Engineer: The target is the PTS sugar transporter subunit IIA from Actinomycetaceae, possibly just one domain of it, and the design is an 82-residue minibinder.

Target sequence: MFGFAKKGVALAAPVAGEVIGIESVQDDVFSQKILGDGFGVVPEPHSDQMVVCAPAPGTIVSLFPTGHAFGIETDDGLEILVHIGLDTVEMKGDGFQAHLAKGAHVDAGSPVVTVDLAKVRAAGCDPIVLVVLTNKNQVKSLSLDLVALATSGSNVATVKMG

Starting binder: MEEAEEEIEELLDALAEDLDNEIAFLIAARDIMSILKRNGLSNEEAIEFAKKLREIDPDERYEALKSFVKEFLRKNKRKKKQ

The predicted pose of the binder on its target:
């Protein structure tokens, strides 16, 4: 057997903004990578609304009715948690509108949740959007492009699966 | 505290319907820890329990999460009576 080595799974920024490593997130459960390696995107401060997009082609395997987090299994089998904001479960879905449901197939950049950022800020929540690779056994490495202002849907990371 | 208990019960009930879903479990567990931290759980306690949940047998982690929540709520009721 001799085939090409797999180049990896590309991950798109789920919103426009500043790309930071997960270790820089202001939440120790995330920043200590307890839930997995990953990154965050800090949305632009003047936006009143954002559309959170799928970071890779795959199937939505979890989308809570509150809309503040969802899970994707990519076409390559990579398990991804997308968490919208910090502590946003406390908003009880106020300001979050999901456009898809569990079982829907998406492409990278497909809209999943629209977020009212004015409501997130009024609740006192950090609006950072996190992309977390929850199955450590799948991930050999994560290469992240730290970008001061990524466009939504642009590729910002590559995962080599192990 | 009563609102937090109701919120947590809703998350636990959703999990009970989909126990094999690893991502859903992690979302709910993280959200429950967020609620508990607002209600007095220390950051260090949240980190320690999160690490434990990642090591526990998948067949046991739902009950472990429930037990952790129950013990936390019981401990806080005692503090309020003091």
């Amino acid at each position: 057997m001799f085939g090409f080595a797999k180049k990896g799974v590309a991950l798109a920024a789920p919103v426009a903004g500043e790309v930071i490593g997960i270790e820089s997130v202001q939440d120790d459960v995330f920043s200590q990578k307890i839930l997995g390696d990953g990154f965050g995107v800090v949305p632009e401060p003047h936006s009143d609304q954002m559309v959170v997009c799928a970071p890779a082609p795959g199937t939505i395997v979890s989308l809570f009715p509150t809309g503040h987090a969802f899970g994707i299994e990519t076409d390559d089998g990579l398990e991804i948690l997308v968490h919208i904001g910090l502590d946003t479960v406390e908003m009880k879905g106020d300001g979050f509108q999901a456009h898809l449901a569990k079982g829907a197939h998406v492409d990278a950049g497909s809209p999943v949740v629209t977020v009212d950022l004015a409501k997130v800020r009024a609740a006192g929540c950090d609006p950072i959007v996190l992309v977390v690779l929850t199955n450590k056994n799948q991930v050999k490495s994560l290469s992240l492009d730290l970008v001061a202002l990524a466009t939504s849907g642009s590729n910002v990371a590559t995962v080599k699966m192990g | 505290m009563e609102e937090a208990e109701e919120e947590i019960e809703e998350l636990l009930d959703a999990l009970a319907e989909d126990l094999d879903n690893e991502i859903a479990f992690l979302i709910a567990a993280r959200d429950i820890m967020s609620i508990l931290k607002r209600n007095g759980l220390s950051n260090e306690e949240a980190i320690e329990f999160a690490k434990k949940l990642r090591e526990i047998d998948p067949d046991e982690r739902y009950e472990a999460l429930k037990s952790f929540v129950k013990e936390f709520l019981r401990k806080n009721k005692r503090k309020k009576k003091q």

What does the site look like?

Analyst: The target presents a hydrophobic surface including V61, F64, A69 and L81, along with H68 and H83. Nearby are V29, I34, L35 and V89, the acidic D27, D28, D87 and E90, and the basic K92 and K102. The binder's second helix lies across the middle, with its first and third helices at the sides. All structures and outcomes here are model predictions, not measurements, so real binding may differ.

Engineer: What does N21Y+D31E do? Binder N21 hydrogen-bonds to the backbone of target V61, and binder D31 to target H68 and H83.

Analyst: The variant ranks far worse than its parent, the starting design. Y21 rests against target V61 without the hydrogen bond. E31 still bonds to both histidines and also touches target F64. The lost bond or a crowded glutamate could be responsible, but the pair doesn't separate them.

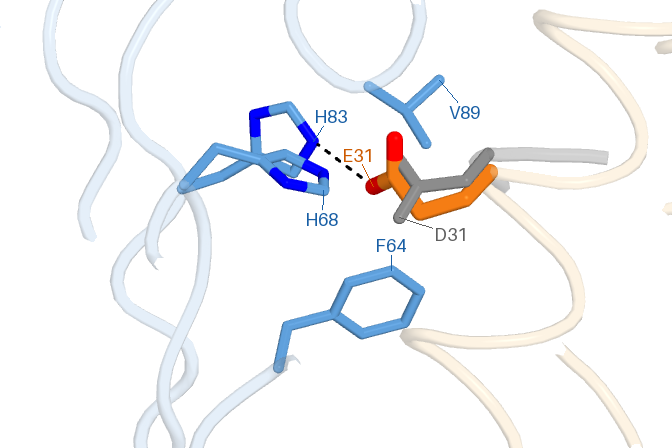
D31E beside target F64, H68, H83 and V89, with the old side chain gray, the new one orange and target residues blue. Only one of the repeated predictions is pictured each time, with dashes for its possible hydrogen bonds; only those that persist from model to model count as bonds in the text.

Engineer: And I23L? The binder's isoleucine sits against target G71, E79 and L81.

Analyst: Predicted affinity decreases. Leucine keeps target G71 and L81, leaves E79 and reaches V61, I80 and T134. It is just as hydrophobic, so the likely issue is shape: isoleucine's branch near the backbone may fit this spot better.

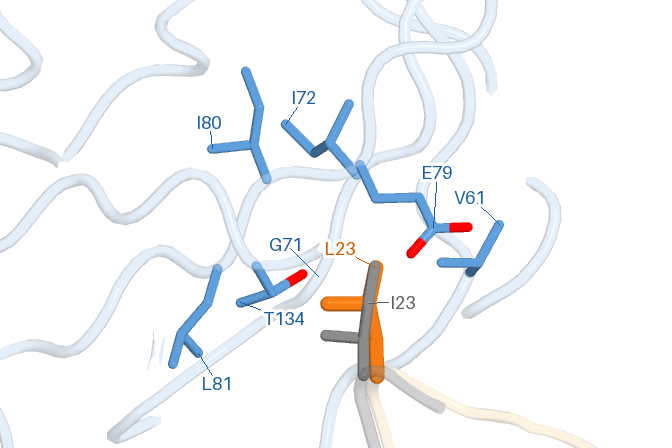
I23L among target V61, G71, E79, I80, L81 and T134.

Engineer: Binder K37 only grazes target D27. What happens with K37R?

Analyst: It ranks about the same. Arginine forms a salt bridge with target D27, but a charge pair at the rim competes with water and may add little.

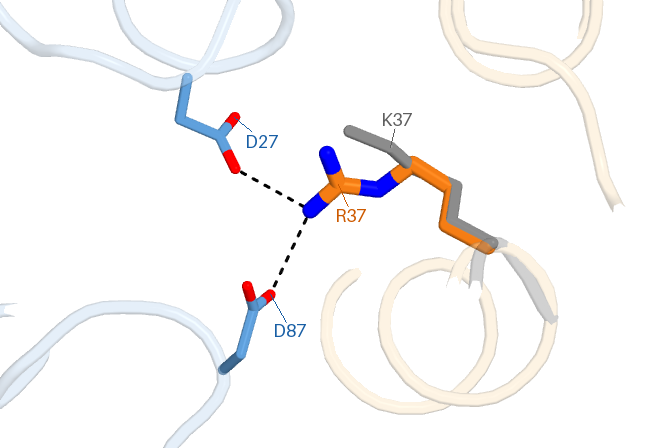
K37R near target D27 and D87.

Engineer: How about L26Q+R38Y? Binder L26 contacts target T134, and binder R38 forms a salt bridge with target E90.

Analyst: This is expected to be a weaker binder. Q26 merely brushes target L35, and Y38 finds no stable partner. Binder R54 loses its bond to that leucine's backbone, and binder E7 ends up near the like-charged target E90. Lost hydrophobic packing is a plausible cause, though neither mutation is isolated.

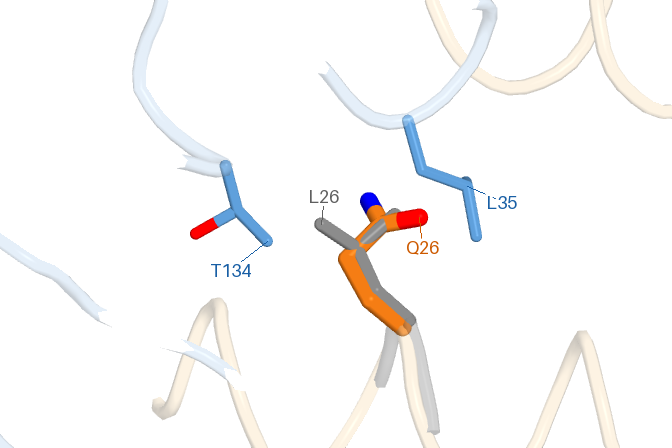
L26Q near target L35 and T134.

Engineer: Binder R54 hydrogen-bonds to the backbone of target I34, L35 and T134. What about R54M?

Analyst: Predicted affinity is essentially unchanged. Methionine gives up those bonds but still lies against target I34 and L35, which suggests a long nonpolar side chain serves about as well.

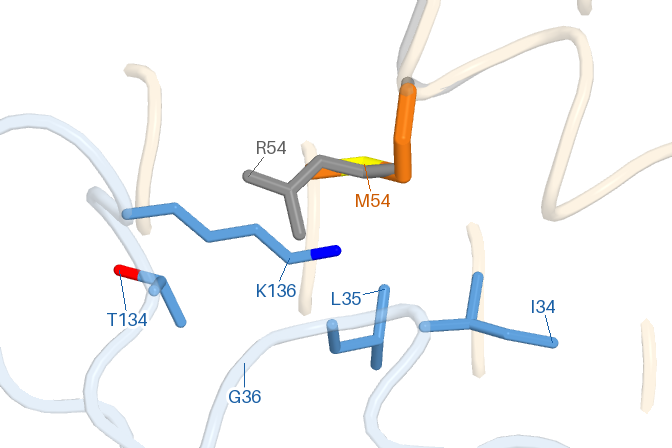
R54M beside target I34, L35, G36, T134 and K136.

Engineer: What does E7I do in the binder's first helix, where the glutamate leans on target K92?

Analyst: It is predicted to improve binding, and becomes the parent. I7 contacts target E90 as well as K92. Binder L26 gains contact with target L35, and binder R38 a salt bridge with target D87. Isoleucine probably suits the nonpolar stems of E90 and K92, while removing a negative charge from beside E90.

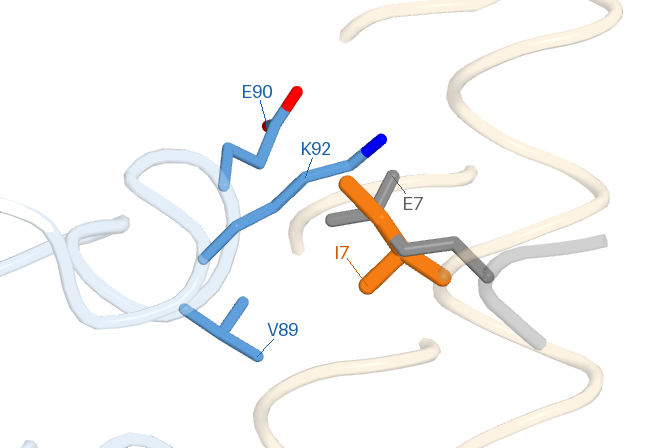
E7I near target V89, E90 and K92.

Engineer: On that parent, what about N21Y+K51L? Binder N21 bonds to the backbone of target V61, and binder K51 touches target I34.

Analyst: The result is a much poorer predicted binder. Y21 contacts target V61 and K102 but again lacks the hydrogen bond. L51 stays on target I34, while binder R54 loses its packing against target I34 and L35. Both variants containing N21Y fare badly, which casts suspicion on the tyrosine, although it never appears alone.

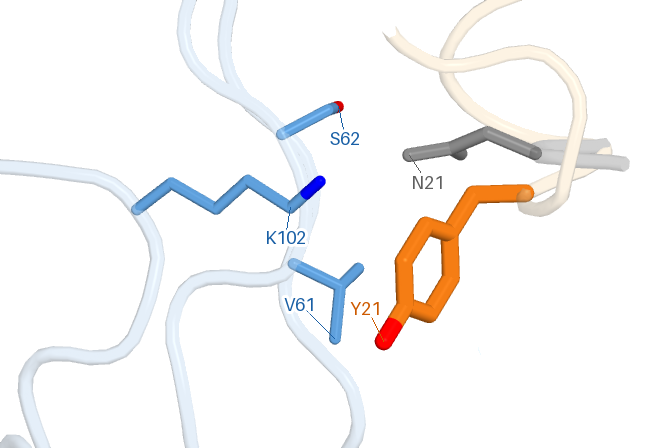
N21Y beside target V61, S62 and K102.

Engineer: N43K+A50M changes the binder's third helix. N43 hydrogen-bonds to target D28, and A50 touches target V29 and I34. How does it fare?

Analyst: It ranks better and takes over as the parent, with E7I retained. K43 forms a salt bridge with target D28. M50 rests on target V29, while binder I47 picks up target I34. Charge pairing and a larger hydrophobic side chain could both help, so the credit goes to the pair.

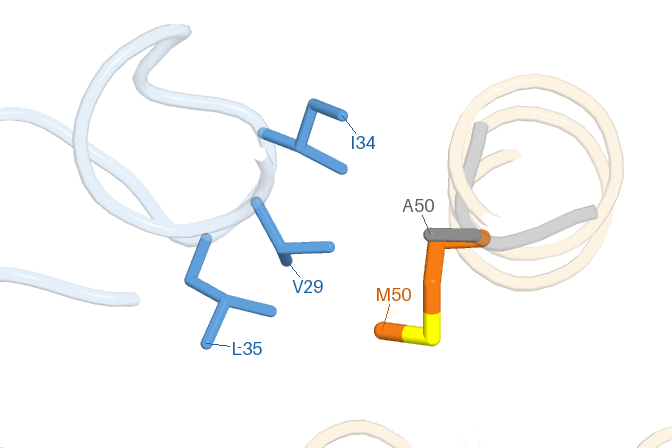
A50M near target V29, I34 and L35.

Engineer: Binder N76, in the fourth helix, has no lasting contact with the target. Does N76L matter?

Analyst: The ranking hardly moves. Leucine doesn't engage the target either, as expected this far from the interface.

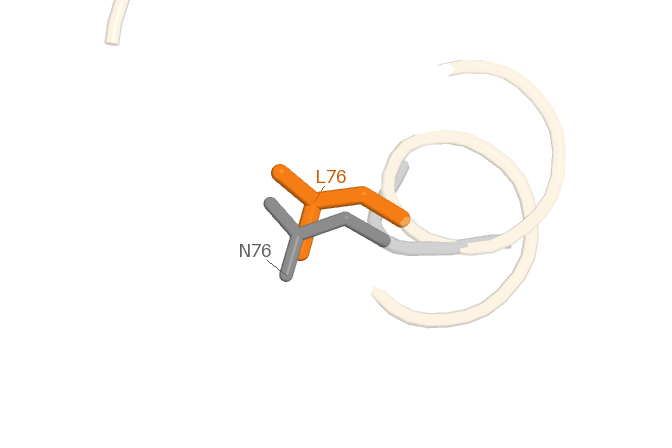
N76L, with no target residue close enough to be drawn.

Engineer: What about A24T+R30V? Binder A24 touches target F64. Binder R30 forms salt bridges with target D27 and D87 and lies against V29, F30 and L35.

Analyst: The variant ranks level with the parent. T24 keeps target F64 and adds a hydrogen bond to S62. V30 loses the salt bridges but retains the hydrophobic contacts. Either those bridges contribute little, or the threonine offsets their loss.

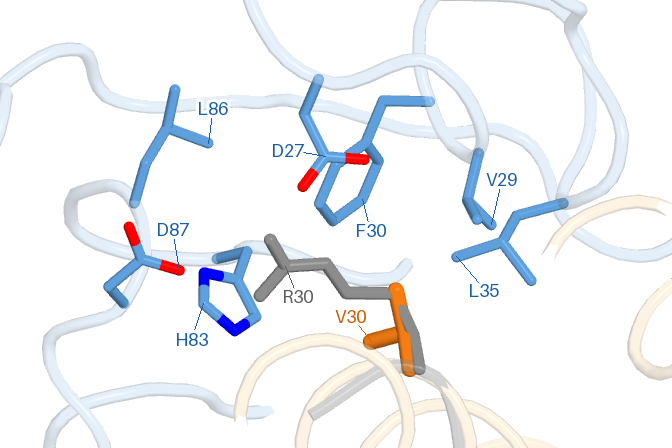
R30V among target D27, V29, F30, L35 and D87.

Engineer: And A24T+I35V, starting from binder A24 against target F64 and binder I35 against target E90?

Analyst: There is no clear change in predicted affinity. T24 again bonds to target S62, and V35 still reaches target E90, so the shorter side chain seems sufficient.

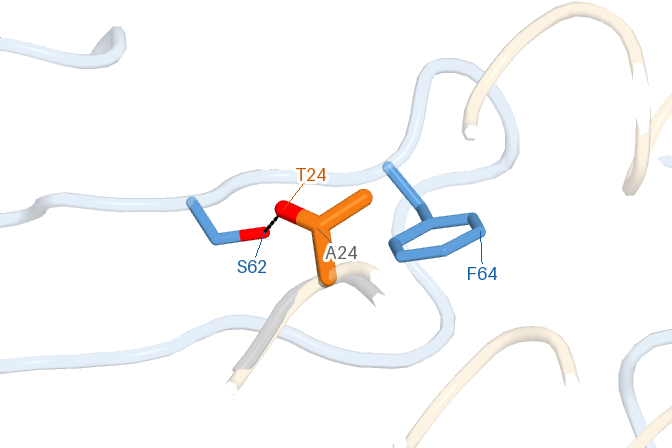
A24T beside target S62 and F64.

Engineer: What does A24T do alone, replacing the alanine on target F64?

Analyst: It too ranks about the same, with the F64 contact and the bond to target S62. That bond may only repay the cost of displacing water. With the threonine neutral alone, R30V and I35V look tolerated in their own right.

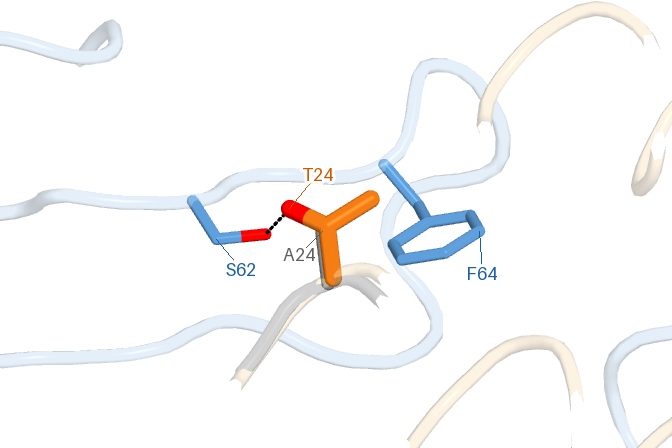
A24T as a single mutation, next to target S62 and F64.

Engineer: Binder R38 has its salt bridge with target E90. What happens with R38N?

Analyst: It is a comparable predicted binder. Asparagine hydrogen-bonds to target E90, so a neutral polar partner appears adequate. This hints that losing the charge isn't enough to explain L26Q+R38Y, though tyrosine might bring problems of its own.

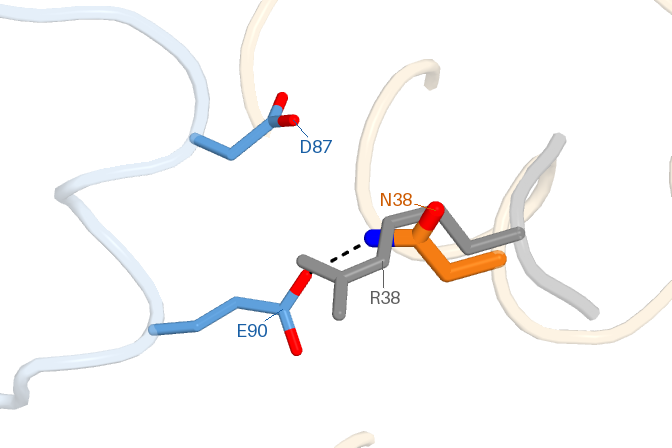
R38N near target D87 and E90.

Engineer: What about D31I? The binder's aspartate hydrogen-bonds to target H68 and H83 and also touches V89.

Analyst: Predicted affinity decreases sharply. Isoleucine contacts target F64, H68 and V89 but cannot bond to the histidines, and binder I7, L11 and A24 all lose contacts. Covering histidines without giving them a polar partner is probably costly. Glutamate kept the bonds and also fared badly, but it came with N21Y, so whether length matters too remains open.

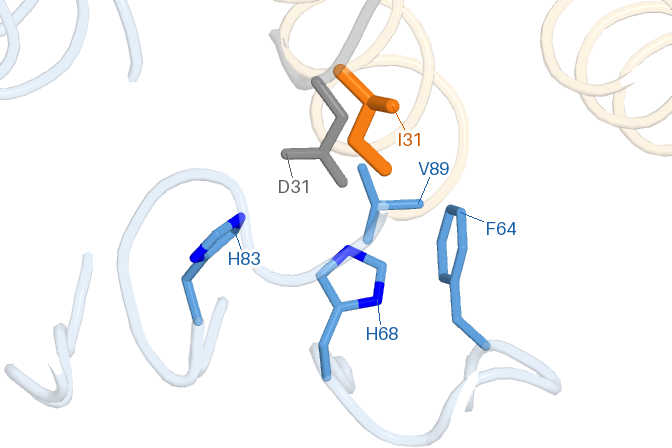
D31I among target F64, H68, H83 and V89.

Engineer: How does L11K+I23M fare? Binder L11 lies on target F64 and V89, and binder I23 on target G71, E79 and L81.

Analyst: It is expected to be a much weaker binder. K11 keeps target F64 but loses V89, and brings a charge to a hydrophobic patch. M23 retains the old contacts and adds target V61 and I80, though leucine showed that wider reach needn't help. Either mutation, or both, could be at fault.

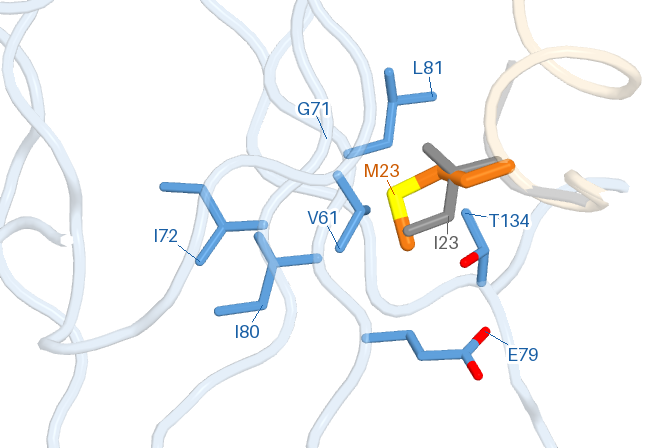
I23M among target V61, G71, E79, I80 and L81.

Engineer: And I35A+K43R? Binder I35 touches target E90, and binder K43 has the salt bridge with target D28.

Analyst: The ranking stays close to the parent's. A35 scarcely reaches target E90, and R43 lies against target D28 without a salt bridge. Neither original contact seems essential, which cautions against attributing the gain from N43K+A50M to that bridge.

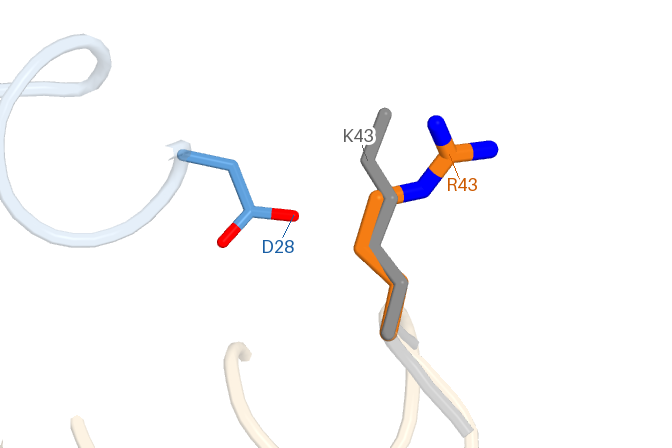
K43R beside target D28.

Engineer: Binder E6 forms a salt bridge with target K92. What does E6V do?

Analyst: It is predicted neither to improve nor to impair binding. Valine makes no sustained target contact, while binder K37 gains a salt bridge with target D28. The E6 bridge looks dispensable, perhaps because binder E3 also pairs with K92.

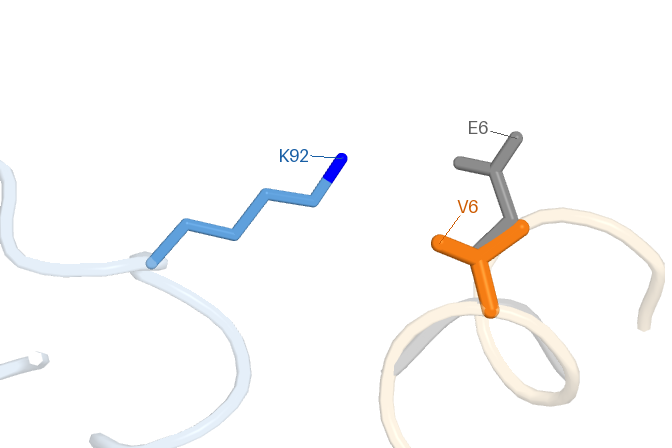
E6V near target K92.

Engineer: What about I23K+I47Q? Binder I23 sits on target G71, E79 and L81, and binder I47 on target D28 and I34.

Analyst: This variant ranks far worse. K23 leaves the original patch for target T134 and N135, and neighbouring binder L26 and I27 lose contacts. Q47 hydrogen-bonds to target D28 but gives up I34. Lysine probably turns away to avoid burying its charge, although the lost packing at binder position 47 may contribute too.

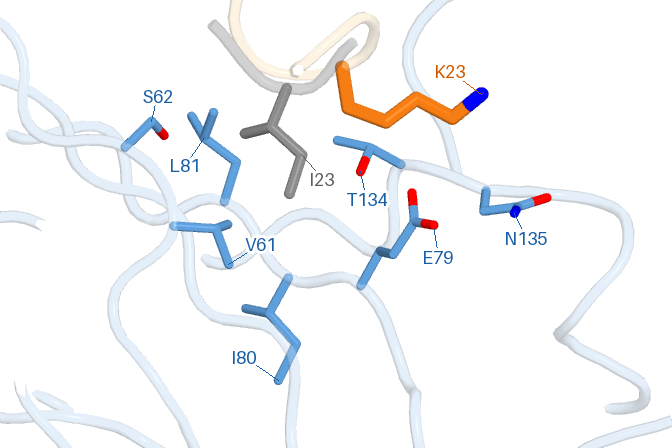
I23K near target V61, E79, L81, T134 and N135.

Engineer: Which design comes out on top?

Analyst: The one carrying E7I+N43K+A50M. It ranks far better than the start, and its interface is predicted with confidence.

Final binder: MEEAEEIIEELLDALAEDLDNEIAFLIAARDIMSILKRNGLSKEEAIEFMKKLREIDPDERYEALKSFVKEFLRKNKRKKKQ

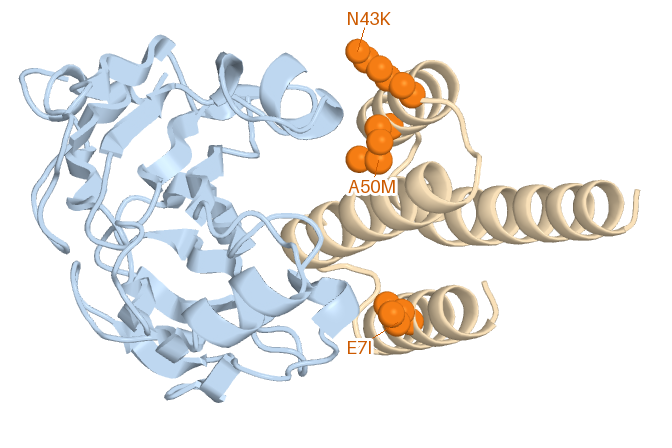
The whole final complex, with the target pale blue, the binder pale orange and side chains that differ from the start as orange spheres.

Engineer: So what does this target want from a binder?

Analyst: At the centre, the predictions favor isoleucine at binder position 23, against target G71 and L81, and aspartate at 31, bonding to target H68 and H83. Binder I27 covers target F64, A69, F70 and L81, though no variant tests it. Paired mutations give less direct support for keeping binder N21 on the backbone of target V61, and binder L11, L26 and I47 on their largely nonpolar patches.

At the sides, they favor isoleucine at binder position 7, beside target V89, E90 and K92, and the combination of binder K43 near target D28 with binder M50 on target V29. Binder positions 6, 24, 30, 35, 37, 38 and 54 tolerate at least one alternative, and adding or removing an individual salt bridge at the rim changes little.

The predictions argue against replacing binder I23, even with leucine, and against a hydrophobic side chain facing the target's histidines. More tentatively, they disfavor tyrosine at binder position 21 and polar or charged residues in place of the binder's L11, L26 and I47.